A phenylalanine near the target's C terminus stood out in this site, meeting aromatic side chains from two helices of the starting 90-residue minibinder. The target was a helix-turn-helix transcriptional regulator from Eubacteriales, possibly a single domain of it.

Target sequence: MALKDRIKEERVKLNLNQVELAKIFNVTKQTVSNWESGNRIPDTLMLTKLADFFNISVDSLLGRPSLDRKDSNDKFIDELDSPDDIKELIKVFMSLDEESKEKMLKIAQVFIDEEKQNK

Starting binder: MLERLMRMFQELAERLKTFTLEELKKVMDRGRKGFVAIHLELQEEYEKEKSRKKRRKLKKEIRVLNLQYMLFVRIASKAMKEAEERERRQ

Every structure, and every gain, loss or tie in binding, was a computational estimate rather than a measurement. Each variant was made by mutating the working design, the best binder up to that point.

## Variant 1

With V to T at position 36, H to Y at 39 and L to A at 71, the variant was predicted to equal the working design and was not kept. Y39 added target F53 to the old contact with I24, while T36 lost target E20 and A71 only grazed target I86. These changes may have cancelled.

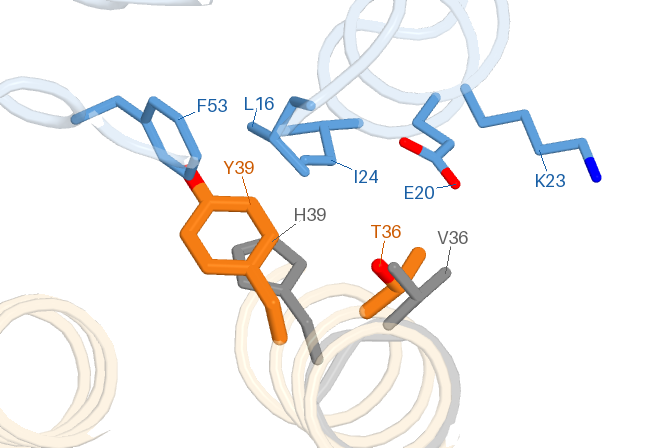
H to Y at 39 and V to T at 36, old side chains gray and new orange, with target E20, I24 and F53 in blue. These views use one predicted model apiece and draw its polar contacts as dashes; some don't hold up in repeat predictions, and the text doesn't count them.

## Variant 2

The mutations were E to L at position 45 and V to P at 73; predicted affinity fell sharply. E45 had paired with target K103, and V73 had rested against target L14. The variant could not be placed reliably on the target. Proline may have disrupted the binder's third helix, though neither mutation was tested alone.

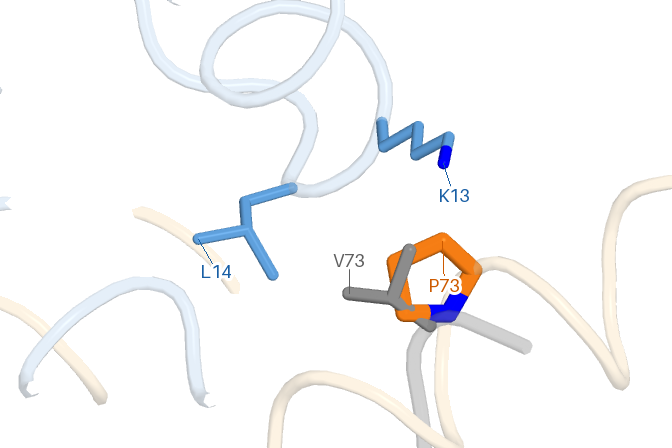
V to P at 73, with target K13 and L14.

## Variant 3

The variant with M to F at position 6 and E to D at 45 was modelled to bind about as well and was set aside. F6 reached target I86, L89 and I90, where methionine had only brushed I86. The shorter D45 lost the salt bridge to target K103, perhaps offsetting that packing.

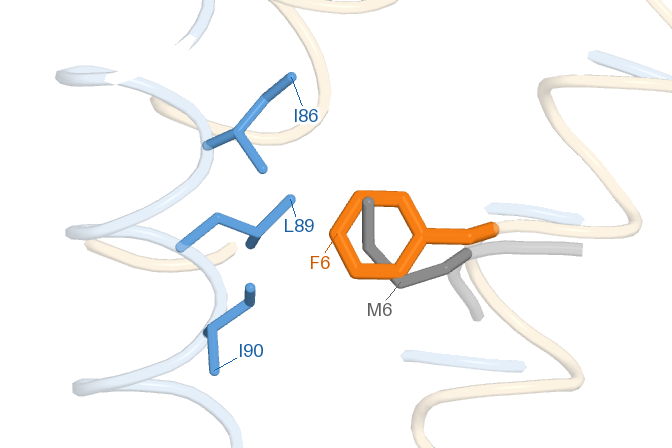
M to F at 6, with target I86, L89 and I90.

## Variant 4

Against the working design, M to L at position 6, E to Y at 61 and Q to T at 68 gave a weaker predicted binder. Y61 kept a hydrogen bond to target S100 but lost the K103 salt bridge and M104 packing, a plausible cost. T68 traded a bond to the target's M104 backbone for contact with A108 and F111, and L6 made no lasting contact.

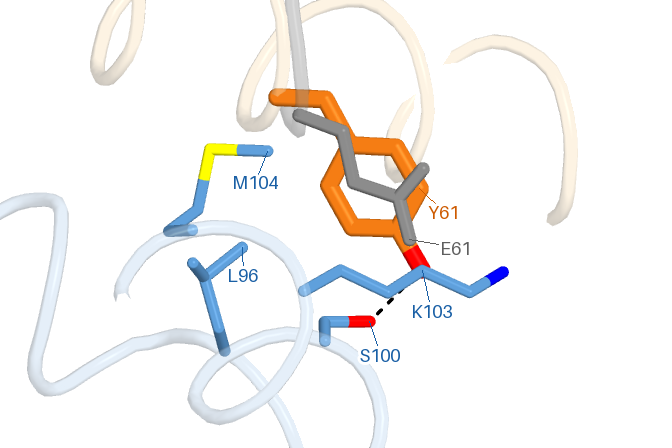
E to Y at 61, with target S100, K103 and M104.

## Variant 5

K to R at position 57 came with R to I at 63; computed affinity matched the working design, which stayed. R57 lay against target S100 instead of pairing with D97 and E99. I63 kept target V92 but lost the bonds to the D52 backbone and E88, suggesting that those polar links were dispensable here.

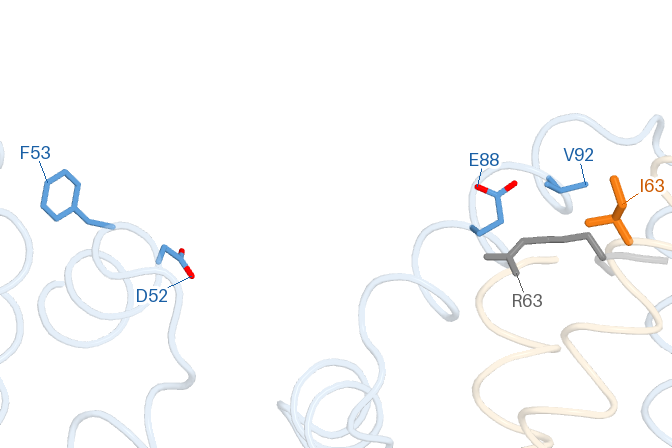
R to I at 63, with target D52, E88 and V92.

## Variant 6

The variant with V to D at position 73 and K to Y at 78 was predicted to bind far worse. No reliable complex emerged. K78 had made no stable contact, so the likelier cause was aspartate, charged and poorly suited to helices, replacing the valine against target L14.

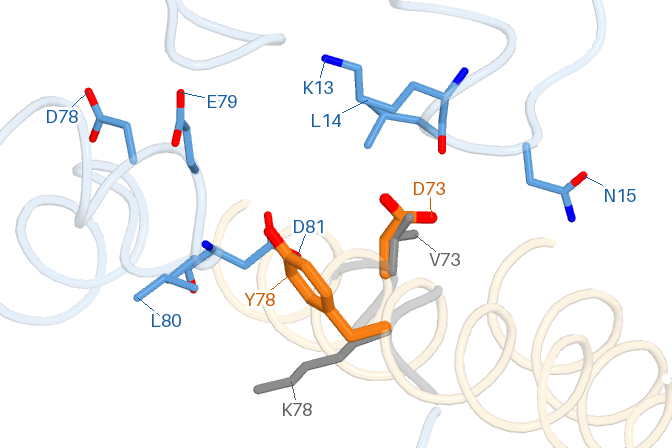
K to Y at 78 and V to D at 73, overlaid on the earlier pose, with target L14, N15 and L80.

## Variant 7

K to E at position 25 with Q to M at 68 gave an equally good binder by prediction and was not adopted. Position 25 remained off the interface. M68 exchanged the hydrogen bond to the target's M104 backbone for nonpolar contact with L89, M104, A108 and F111, apparently an even trade.

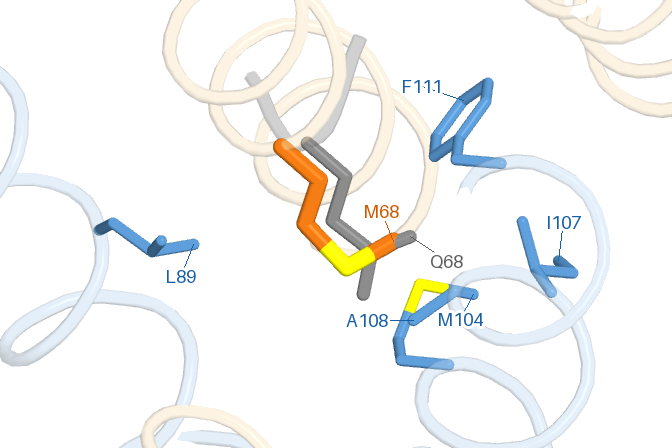
Q to M at 68, with target L89, M104, A108 and F111.

## Variant 8

The mutations were Y to F at position 69 and M to R at 70; expected affinity was level, and neither was kept. Lacking a hydroxyl, F69 lost the hydrogen bond to the target's L14 backbone. R70 gained one to the target's F54 backbone, plus a salt bridge with D85, possibly balancing that loss.

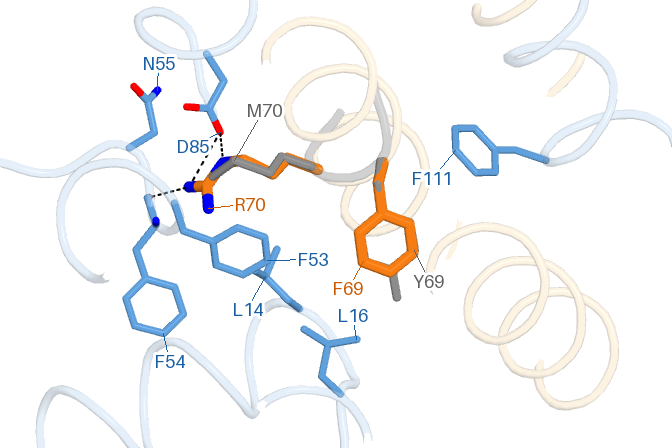
M to R at 70 and Y to F at 69, with target L14, F54, D85 and F111.

## Variant 9

The variant with R to E at position 4, R to K at 63 and M to R at 70 was predicted to bind better and became the working design. R70 again engaged the target's F54 backbone and D85, now with binder Y69 intact. K63 moved its salt bridge from target E88 to D52 and bonded to N55, while E4 gave up the pairing with target E102. No single mutation could be credited.

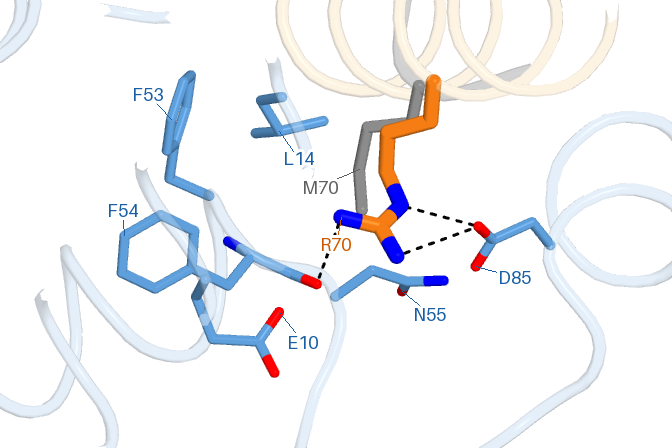
M to R at 70, with target F54, N55 and D85.

## Variant 10

Compared with the new working design, L to F at position 58 and Q to S at 68 gave a predicted tie and were dropped. Position 58 only skimmed target K103 either way. The small S68 lost the bond to the target's M104 backbone and most of its packing, again suggesting that glutamine was replaceable.

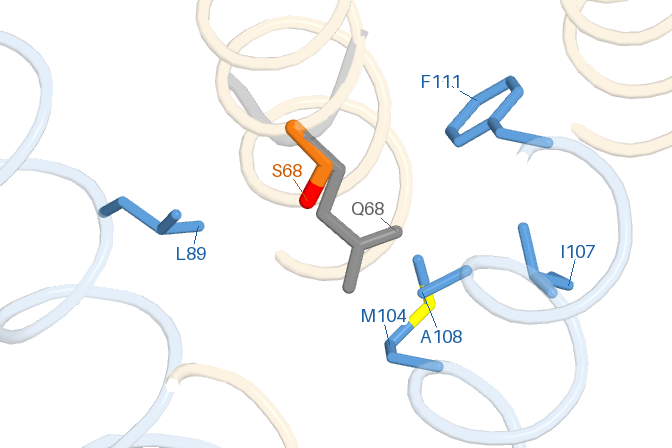
Q to S at 68, with target M104, A108 and F111.

## Variant 11

M to R at position 28 came with H to Y at 39; computed affinity increased, and both entered the working design. R28 touched target N15 as methionine had, while Y39 settled against target I24 and F53, which histidine had scarcely reached in the preceding design. The larger ring may have filled this nonpolar patch better, but it was never isolated, and variant 1 had carried it without a net gain.

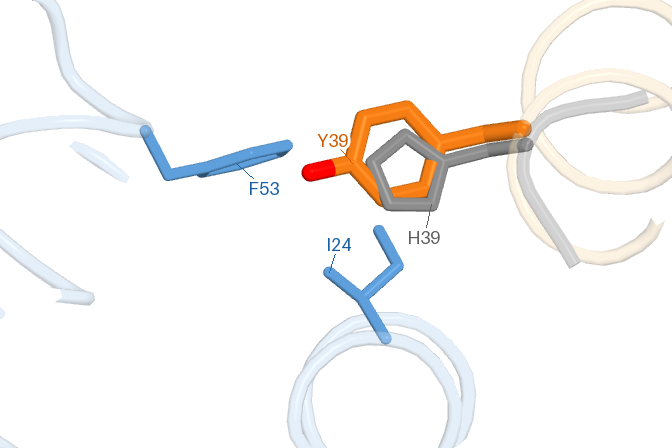
H to Y at 39, with target I24 and F53.

## Variant 12

The variant with L to R at position 5, V to A at 27 and L to A at 65 was modelled to bind far worse. R5 kept leucine's target neighbours, L89, F93 and L105, which probably meant burying a charge among hydrophobic side chains. A65 also lost target F111, while position 27 had no stable contact before or after.

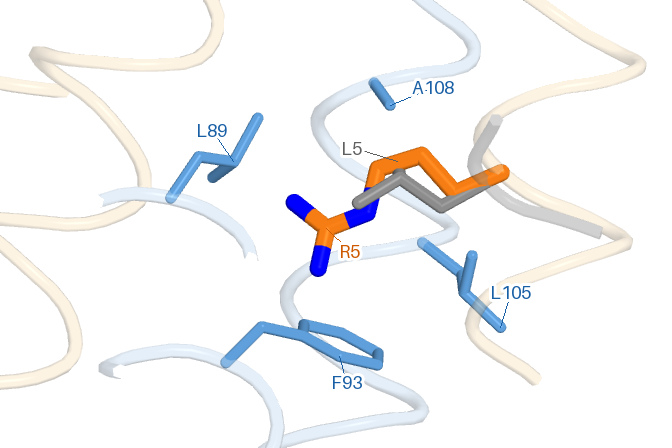
L to R at 5, with target L89, F93 and L105.

## Variant 13

V to T at position 27 and L to Y at 71 gave a binder expected to match the working design, which was retained. T27 picked up target E115, and Y71 lay on target I86 as leucine had. Binder R74 gained contacts with target L80 and D81, but binder L67 and R70 lost their packing against target D85.

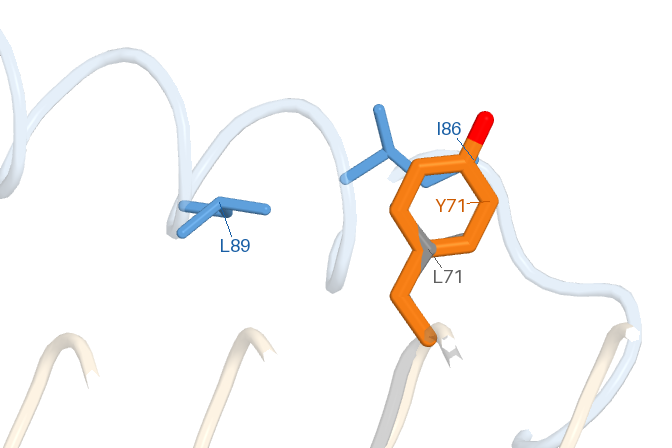
L to Y at 71, with target I86 and L89.

## Variant 14

The mutations were L to D at position 2, L to R at 67 and Y to M at 69; predicted affinity dropped steeply, and the binder took a different pose. D2 paired with target K101 but lost I90 and F93 and approached the like-charged E98. R67 left target D85, E88 and L89, and M69 lost target F111 and the L14 backbone bond. Replacing interface leucines with charges was a likely cause.

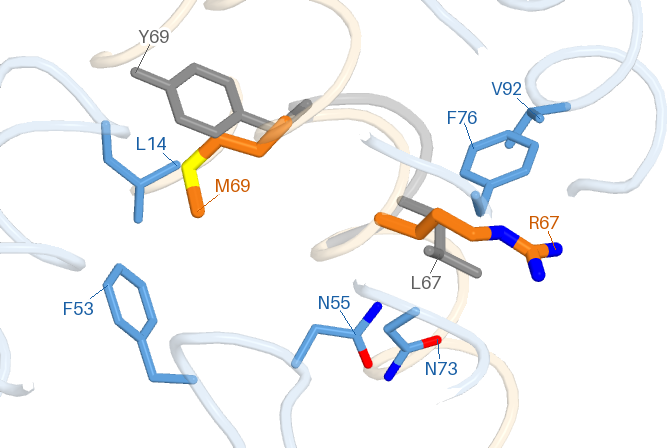
L to R at 67 and Y to M at 69, the old binder overlaid on the new pose, with target L14, F53, N55 and V92.

## Variant 15

The variant with M to A at position 8 and K to L at 63 was predicted to bind much worse. Methionine had covered target A108, Q109 and I112, a surface alanine hardly reached. L63 kept target V92 but lost the bonds to N55 and E88. Since variant 5 had tolerated a nonpolar residue at 63, the lost packing at 8 seemed the likelier explanation.

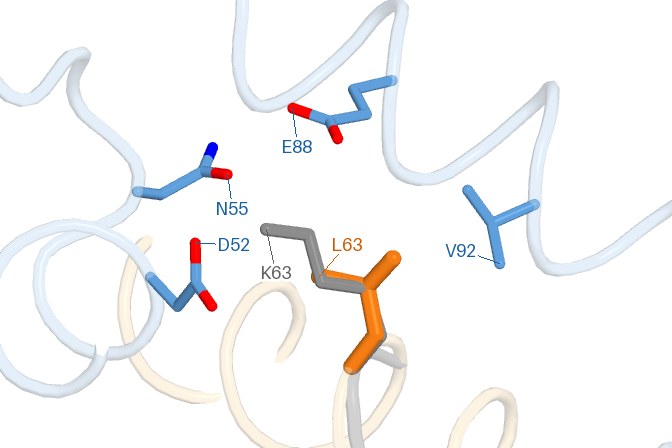
K to L at 63, with target N55, E88 and V92.

## Variant 16

Against the working design, L to F at position 5, Q to E at 68 and V to P at 73 gave a far weaker predicted binder, with a shifted pose. F5 retained target L89, F93 and L105, E68 lost the bond to the target's M104 backbone, and P73 made no lasting contact. Proline may again have distorted the helix, though crowding at 5 or charge at 68 could have contributed.

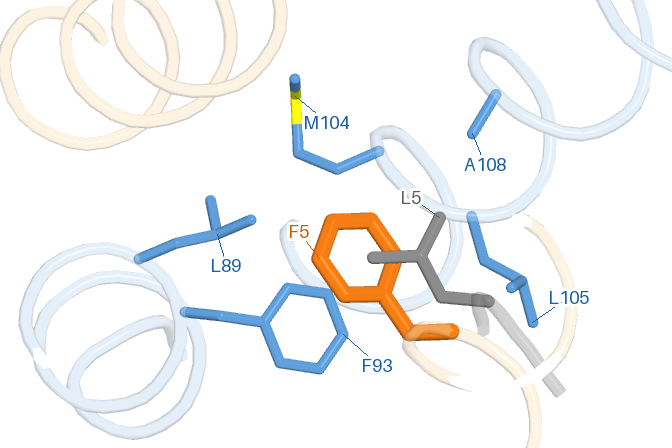
L to F at 5, with target L89, F93 and L105.

## The resulting design

Variant 11 was the best overall, predicted to bind far better than the start. It carried R to E at position 4, M to R at 28, H to Y at 39, R to K at 63 and M to R at 70.

Final binder: MLEELMRMFQELAERLKTFTLEELKKVRDRGRKGFVAIYLELQEEYEKEKSRKKRRKLKKEIKVLNLQYRLFVRIASKAMKEAEERERRQ

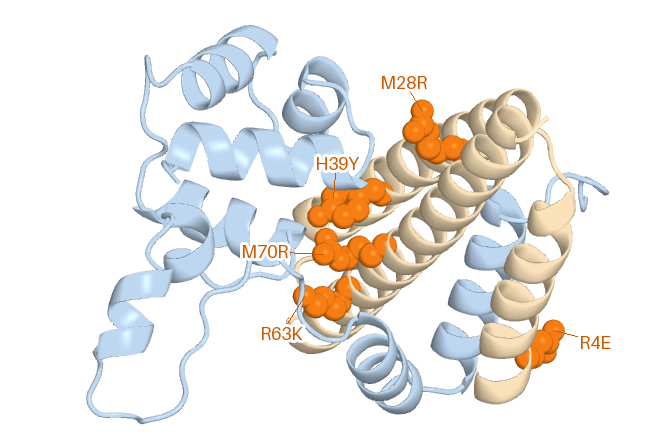
The final complex, target pale blue and binder pale orange, with side chains changed from the start as orange spheres.

The predictions favored a hydrophobic centre: binder L2, L5, V64 and L67 on the target surface around L89, V92 and F93, binder M8 against target A108 and I112, and binder L65, Y69 and F72 around target F111. Beside it, they favored glutamate at 61 facing target K103, tyrosine at 39 over target I24 and F53, and arginine at 70 reaching the target's D85 and F54 backbone, although each was judged only alongside other mutations. Binder positions 57 and 71 tolerated change, and 68 accepted methionine or serine. The predictions argued against variants that put charges at binder positions 2, 5 or 67, trimmed 8 or 65 to alanine, or placed proline or aspartate at 73.